The target was gluconate 5-dehydrogenase from Pseudomonadota.

Target sequence: MFDLSGQVALVTGASRGIGEAAARSLAKYGAKVLLAARSGTDIERIAGEIRAEGRDATAVVCDVADYDEVVKAVQTAIDTYGGLDILVNNAGVIEPISRIEDSDPAEWDKVIDINVKGVYHGLRAVAPHMLAKGAGTVVNISSGAAVSALEGWSHYCASKAAALSLTRCADKEFGDKGLRIVGLSPGTVATQMQVDIKASGLNPVSQLDPSVHIPASWVGEAICWLCTPAGDAYRGVDCSLRDEDVRKSVGLI

Starting minibinder sequence: GDDDDDDDDELQEMLDFLDDMSSFLLKEILPLRKILKQNKKNSGGKKSKKDKEEDKLITAEIEQLLEEQLQVMDAMELLQIAQQRSR

Structure prediction before any mutation:
């Protein structure tokens, strides 16, 4: 299906969920994968499992809010595997949900440090290497929050809107220089059983199409697909995995 | 169909309903978060095994409610895509 042999990928937030699925799918299609996350135990376990399958994977502890740690992760990929072709900016947090007037500024600021600055740090760290090669793909994991407003979600909505803006700006600056900068809005990943909120009787979430939950493996496949020339169609925009045309193009349906 | 305004009104009504559902879910989340913060204060940072298990259950409930709010965002995005295609 996809052939990423000879390519090197760095995935942030790789310890669970979408980041783990991205790392496993990239490796499945032949990429050498650097798994970056704050949880060393989880990424070492995942990297070991990928290696046990006969693939190349390395774990690096990295807090994306710290630019020097992101630079170190990029350099580790180059030193270990000879280069870096793919960056998946996936690290992010959703907590803490609060109305603005009740929010803790320090907690609110941390979301920006990870969800916005982490994306910028990734872009800034890979750009010199990828531009010198004239090739590279960056996938910024996005959300419907980038274009939505929900009560209690100001930190997350603002952070994803900023990340989408970074996707747009990076494409404007780098797109004609051989880099593919795309966003991916993956939808809600099926990582947990649905909660039945019986008292409401008006829970539209439980009545939504069962396909609302996207398997994490589907997100991993979509990321790999965006790392091929097919991804050029989504330069500078968020690709939505909720879009049936996208799902068909990836081969999921 | 010549009723584009009626279609837009129906889509907006669906968006408003999803926004109301998100607000309902928030009202469920906030008290749980308050409990977690109070438990942290009461223990002074030291937690018994029983208190750690309670915090895990509350955290799991919050995570599930947050996932439902994310589904609301996804549904709103899907409606926006459908609206753009109808134009």
């Amino acid at each position: 299906m996809f052939d990423l042999s000879g390519q090197v990928a760095l995935v942030t937030g790789a310890s669970r969920g979408i980041g783990e699925a991205a790392a496993r799918s990239l490796a499945k299609y032949g990429a050498k994968v650097l798994l970056a996350a704050r949880s060393g135990t989880d990424i070492e376990r995942i990297a070991g499992e990928i290696r046990a399958e006969g693939r190349d994977a390395t774990a690096v502890v990295c807090d994306v809010a710290d630019y020097d740690e992101v630079v170190k992760a990029v350099q580790t990929a180059i030193d270990t595997y000879g280069g870096l072709d793919i960056l998946v900016n996936n690290a992010g947090v959703i907590e803490p949900i609060s109305r603005i007037e009740d929010s803790d500024p320090a907690e609110w600021d941390k979301v920006i440090d990870i969800n916005v600055k982490g994306v910028y740090h990734g872009l800034r760290a890979v750009a010199p290497h990828m531009l010198a090669k004239g090739a590279g793909t960056v996938v910024n994991i996005s959300s419907g929050a980038a274009v939505s407003a929900l009560e209690g979600w100001s930190h997350y909505c603002a952070s994803k809107a900023a990340a989408l803006s970074l996707t747009r700006c990076a494409d404007k600056e780098f797109g004609d220089k051989g880099l593919r900068i795309v966003g991916l809005s993956p939808g809600t990943v099926a990582t947990q059983m649905q909660v039945d909120i019986k008292a409401s009787g008006l829970n539209p979430v439980s009545q939504l199409d069962p396909s609302v939950h996207i398997p994490a493996s589907w997100v991993g496949e979509a990321i790999c697909w965006l790392c091929t020339p097919a991804g050029d169609a989504y330069r500078g925009v968020d690709c939505s995995l909720r879009d049936e045309d996208v799902r068909k193009s990836v081969g999921l349906i | 169909g010549d009723d584009d305004d009626d279609d837009d009104d129906e889509l907006q009504e669906m968006l408003d309903f999803l926004d109301d559902m998100s607000s309902f879910l928030l009202k469920e989340i906030l008290p749980l978060r308050k409990i977690l913060k109070q438990n942290k204060k009461n223990s002074g940072g030291k937690k018994s095994k029983k208190d750690k298990e309670e915090d895990k259950l509350i955290t799991a409930e919050i995570e599930q409610l947050l996932e439902e709010q994310l589904q609301v965002m996804d549904a709103m995005e899907l409606l926006q895509i459908a609206q753009q295609r109808s134009r």

All structures and outcomes here were computed, with each replacement judged from a predicted model of the complex and nothing measured.

## Mutant 1: Met73 to Phe

Replacing Met73 with Phe, in the binder's second helix, was predicted to strengthen binding. The methionine had rested against target Ala145, Leu150 and Trp153. Phenylalanine kept those neighbors and also reached Ser148 and Cys157, suggesting that a broad, rigid ring filled this largely nonpolar pocket better.

Elsewhere, binder Val72 met target Leu150, Glu77 gained a hydrogen bond to target Ser240, and Ile81 settled against target Asp243. Binder Gln71 lost its hydrogen bonds to target Thr188 and His213, and Glu68 left target Val205. This mutant became the working design.

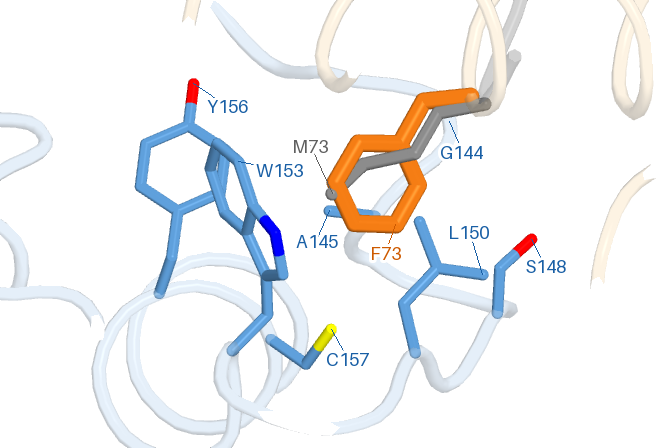
Binder Met73 to Phe near target Ala145, Ser148, Leu150, Trp153 and Cys157, with the old side chain gray, the new one orange and target residues blue. Only one of the repeated predictions is pictured each time, with dashes for its possible hydrogen bonds; the text goes by what most predictions agree on, which may be fewer bonds.

## Mutant 2: Ile62 to Val

Changing Ile62 to Val in the second helix was predicted to be harmless, though no real help. Both side chains only grazed target Glu95, so the missing carbon probably had little to contribute. The working design kept Ile62.

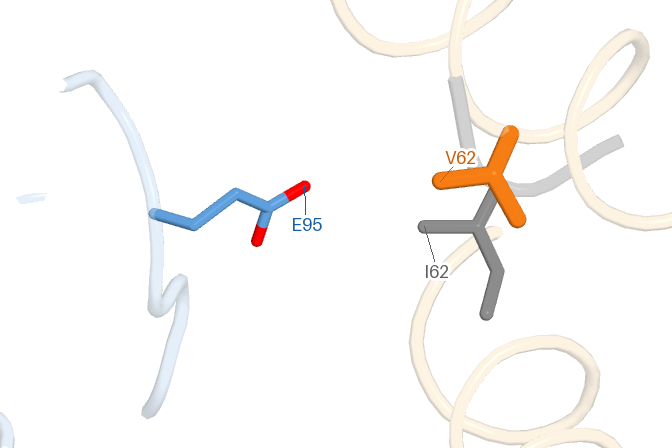
Binder Ile62 to Val beside target Glu95.

## Mutant 3: Phe73 to Tyr

Phe73 to Tyr was predicted to weaken binding severely. The model could no longer place the binder reliably, leaving no new contacts to examine. Tyrosine adds only a hydroxyl, but the ring was already enclosed by target Ala145, Ser148, Leu150, Trp153 and Cys157. The pocket may have lacked the room or a suitable hydrogen-bond partner for that group. Phe73 stayed.

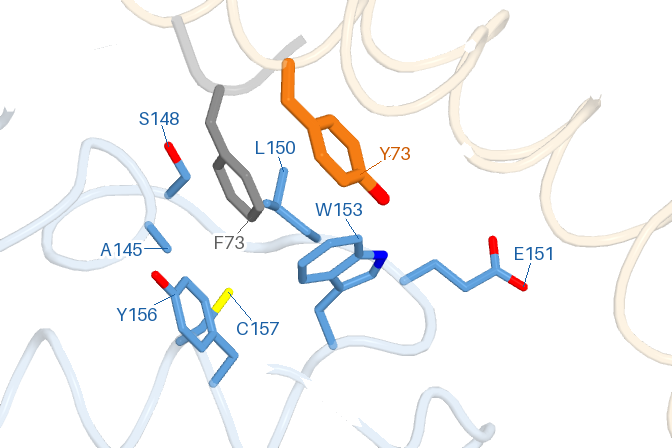
Binder Phe73 to Tyr among target Ala145, Ser148, Leu150, Trp153, Tyr156 and Cys157.

## Mutant 4: Glu77 to Met and Leu78 to Phe

Together, Glu77 to Met and Leu78 to Phe left predicted binding about the same. In this stretch of the second helix, Glu77 had hydrogen-bonded to target Ser185 and Ser240, whereas methionine lay against target Gly144 and Val147. Leu78 had only brushed target Leu208 and Arg242, and phenylalanine made firmer contact with Arg242.

Binder Leu66 and Leu70 picked up target Ile94 and Tyr156, respectively. Binder Asp74 traded a hydrogen bond with target Thr188 for one with the Gly144 backbone, while Ile81 and Arg85 both lost target Asp243. Added packing may have offset the lost polar contacts. Neither replacement was kept.

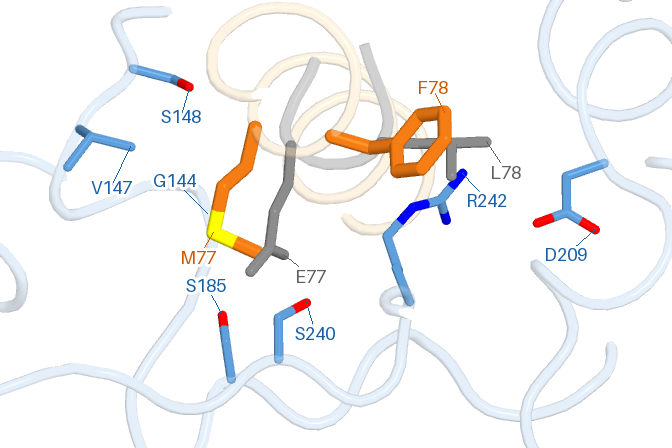
Binder Glu77 to Met and Leu78 to Phe near target Gly144, Val147, Ser185, Ser240 and Arg242.

## Mutant 5: Leu65 to Ile

The prediction for Leu65 to Ile was weaker binding. Neither residue made a consistent contact with the target, so the contacts did not explain the loss. Isoleucine branches close to the backbone and might have suited this spot in the binder's second helix less well. Leu65 was retained.

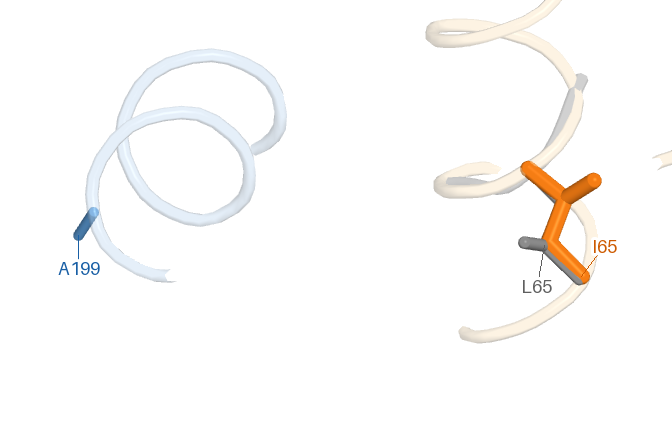
Binder Leu65 to Ile, shown with target Ala199.

## Mutant 6: Leu25 to Glu

Leu25 to Glu, in the first helix, was predicted to be very harmful. The leucine had no regular partner on the target, yet the mutant gave no dependable bound structure. One possibility was that Leu25 helped hold the binder's helices together, a job poorly suited to a charged side chain. The working design was unchanged.

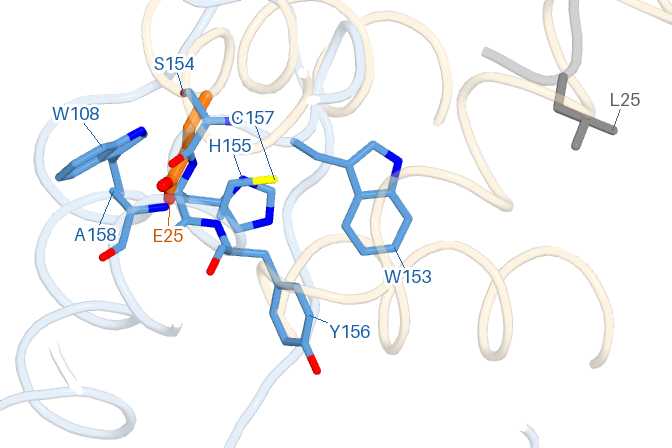
Binder Leu25 to Glu, laid onto the earlier design's pose, with target Trp153, Ser154, His155 and Tyr156.

## Mutant 7: Leu30 to Ala and Glu77 to Ser

Predicted binding fell sharply when Leu30 to Ala was combined with Glu77 to Ser, and the binder's placement became uncertain. Leu30, in the first helix, had lightly touched target Ile97 and Ser98. Glu77 had reached target Ser185 and Ser240, which a short serine would probably struggle to do.

Mutant 4 had given up those same hydrogen bonds at little net cost, but with a long side chain in their place. Lost bulk at either position could therefore have mattered here, and the two effects could not be separated. Both replacements were dropped.

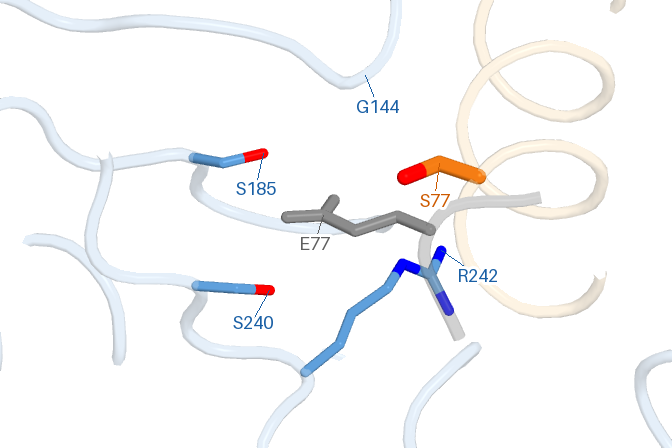
Binder Glu77 to Ser near target Gly144, Ser185, Ser240 and Arg242.

## Mutant 8: Ser22 to Arg and Phe73 to Lys

Pairing Ser22 to Arg with Phe73 to Lys was predicted to weaken binding greatly. No trustworthy complex emerged. Ser22 in the first helix and Phe73 in the second had both leaned on target Leu150, so the mutant put long, positive side chains around a hydrophobic patch. Burying lysine in the phenylalanine's pocket was a plausible cost, although crowding by arginine could also have contributed. Neither was carried forward.

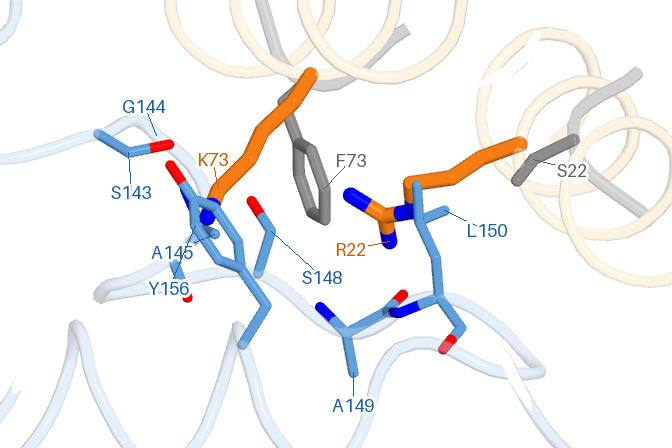
Binder Ser22 to Arg and Phe73 to Lys, laid onto the earlier design's pose, near target Ala145, Ser148 and Leu150.

## Mutant 9: Arg85 to Lys

Arg85 to Lys, near the end of the second helix, was predicted to be helpful. Arginine had formed salt bridges with target Asp243 and Asp245 and had also pressed against Asp245. Lysine kept the salt bridges without that packing. A positive charge suited this acidic patch in either form, and the contacts did not show why lysine did better. Lys85 joined the working design.

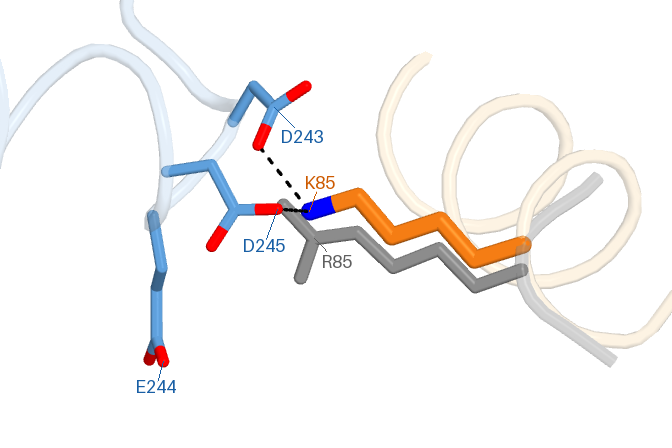
Binder Arg85 to Lys beside target Asp243, Glu244 and Asp245.

## Mutant 10: Phe73 to Leu

Swapping Phe73 for Leu was predicted to be harmful. Leucine touched target Gly144, Ala145 and Leu150 but missed Ser148, Trp153 and Cys157. Binder Ser22 and Val72 also came away from target Leu150. Being hydrophobic was apparently not enough, since the pocket seemed to reward the reach and flat face of the ring. Phe73 remained.

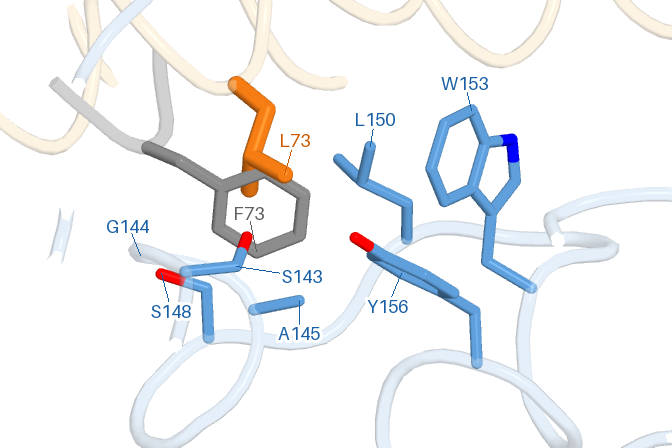
Binder Phe73 to Leu near target Gly144, Ala145, Ser148, Leu150 and Trp153.

## Mutant 11: Arg33 to Val and Ile81 to Tyr

The combination of Arg33 to Val and Ile81 to Tyr brought a large predicted loss of binding, and the model found no convincing arrangement for the complex. Arg33, in the first helix, had donated a hydrogen bond to the backbone of target Ile97, which valine's side chain cannot do. Ile81, in the second, had sat against target Arg242 and Asp243, where tyrosine may have been too bulky. Either replacement or both could have been responsible, and neither was kept.

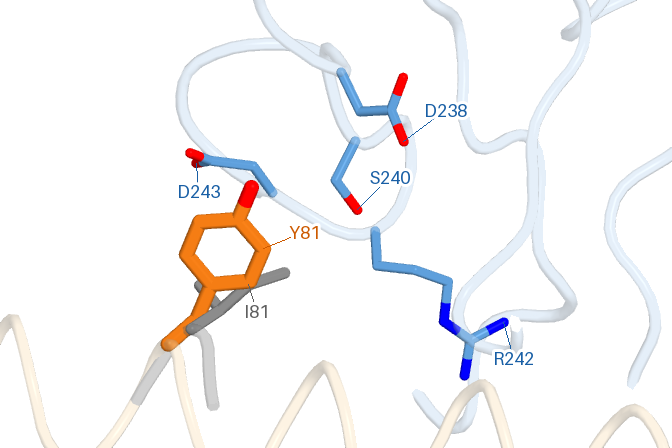
Binder Ile81 to Tyr near target Asp238, Ser240, Arg242 and Asp243.

## Mutant 12: Ser23 to Arg and Gln80 to Arg

Ser23 to Arg together with Gln80 to Arg was predicted to strengthen binding. In the first helix, Ser23 had hydrogen-bonded to target Glu151, and arginine instead lay along that glutamate and formed a salt bridge. In the second, Gln80 had only skimmed target Val147 and Ser148, whereas arginine rested on Val147 and hydrogen-bonded to Ser148.

Binder Asp74 and Glu77 also gained contact with target Arg242, although Asp19 came close to the like charge of target Glu151. Each arginine offered a plausible benefit through its reach and polar tip, so neither could take sole credit. Both entered the working design.

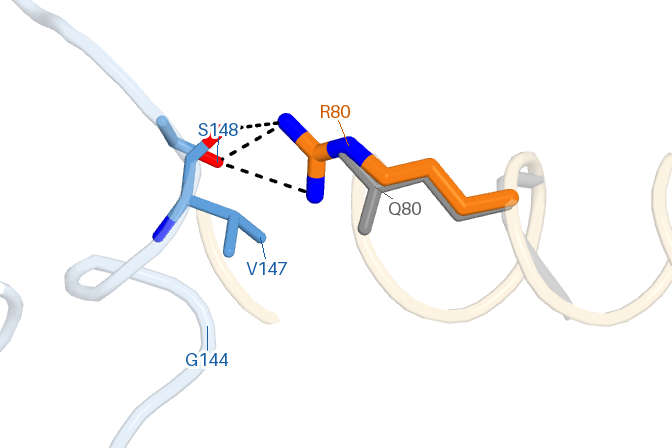
Binder Gln80 to Arg near target Gly144, Val147 and Ser148.

## Mutant 13: Glu68 to Trp and Gln71 to Phe

Binding was predicted to weaken with Glu68 to Trp and Gln71 to Phe, both in the second helix. Glu68 had lacked a stable target contact, and Gln71 had been only loosely near target Thr188, Ala190, Thr191 and Met193. The tryptophan reached target Met193, and the phenylalanine met target Val205 and Val212. These added nonpolar contacts did not account for the decline, but they showed that more contact need not mean a better design. The pair was discarded.

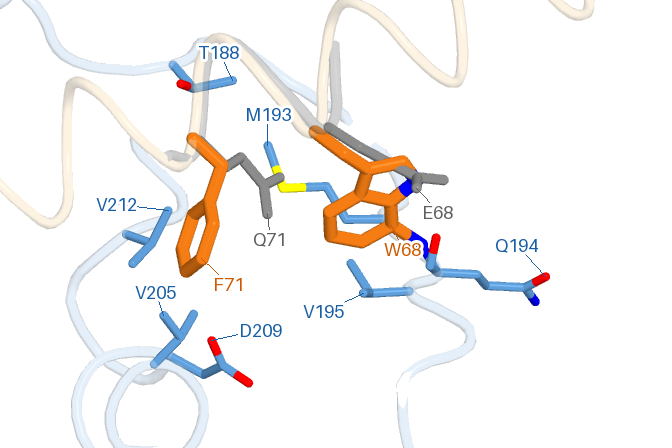
Binder Glu68 to Trp and Gln71 to Phe near target Thr188, Met193, Val205 and Val212.

## Mutant 14: Gln71 to Glu and Phe73 to Met

Gln71 to Glu with Phe73 to Met was predicted to be strongly harmful. Glu71 made closer contact than the glutamine had, including a hydrogen bond to target Thr191. Methionine touched target Gly144, Ala145, Leu150 and Trp153 but gave up Ser148 and Cys157. Binder Phe17, Leu66 and Val72 also lost target Pro204, Trp153 and Leu150, respectively.

Given mutant 1, removing the ring probably explained some of the drop, though a contribution from Glu71 could not be excluded. The working design stayed as it was.

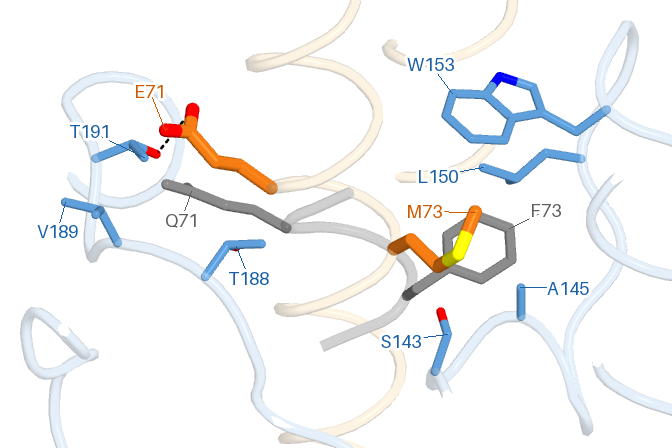
Binder Gln71 to Glu and Phe73 to Met near target Ala145, Leu150, Trp153 and Thr191.

## Mutant 15: Leu66 to Ile and Gln71 to Glu

Leu66 to Ile combined with Gln71 to Glu was predicted to be helpful. Ile66, in the second helix, kept the leucine's contacts with target Glu95, Ile97 and Trp153. Glu71 replaced the glutamine's glancing contacts by lying against target Gln194 and hydrogen-bonding to it, while binder Phe17 lost target Pro204.

The new hydrogen bond was the most visible gain, but isoleucine might also have fitted better. The result supported the idea that losing Phe73 had been the main problem in mutant 14. Both replacements were kept.

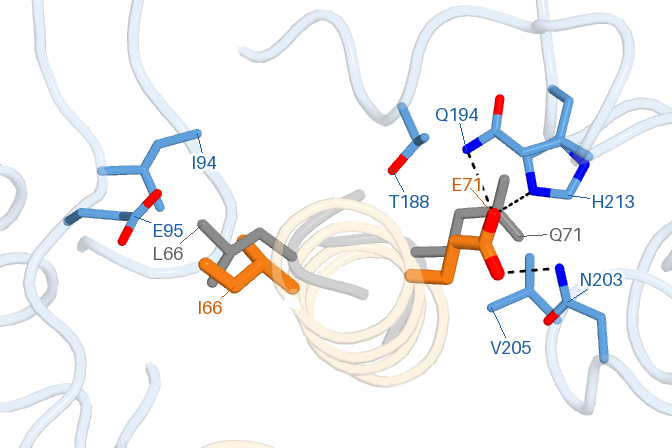
Binder Leu66 to Ile and Gln71 to Glu near target Ile94, Glu95, Thr188 and Gln194.

## The resulting design

Mutant 15 was the best design overall, with a confidently modelled interface and much stronger predicted binding than the start. It carried Ser23 to Arg, Leu66 to Ile, Gln71 to Glu, Met73 to Phe, Gln80 to Arg and Arg85 to Lys.

Final sequence: GDDDDDDDDELQEMLDFLDDMSRFLLKEILPLRKILKQNKKNSGGKKSKKDKEEDKLITAEIEQLIEEQLEVFDAMELLRIAQQKSR

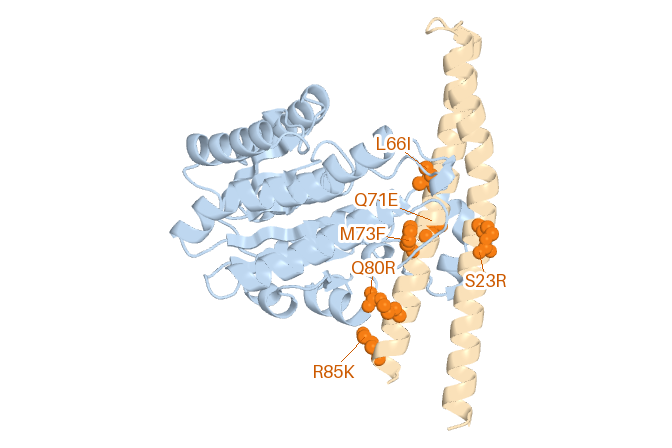
The whole final complex, with the target pale blue, the binder pale orange and the side chains that differ from the start as orange spheres.

Above all, the predictions favored phenylalanine at binder position 73, in the pocket formed by target Ala145, Ser148, Leu150, Trp153 and Cys157. Nonpolar binder residues surrounded it, with Ile66 and Leu70 on target Trp153, and Val72 and Met76 on target Leu150.

Around that core, the favored designs set positive side chains against the target's acids: Arg23 at Glu151, Arg33 at Glu95, and Lys85 at Asp243 and Asp245. Acidic binder residues accepted hydrogen bonds: Glu71 from target Gln194, Asp74 from Thr188, and Glu77 from Ser185 and Ser240. Binder Arg80 was less clearly supported, since its contacts were not evident in the final interface.

The predictions argued against Tyr, Leu or Met at binder position 73, and against Glu at 25 or Ile at 65, even though those two positions had no steady hold on the target. With less certainty, because they came in pairs, they disfavored positive charges at 22 and 73, small residues at 30 and 77, aromatics at 68 and 71, and Val33 combined with Tyr81.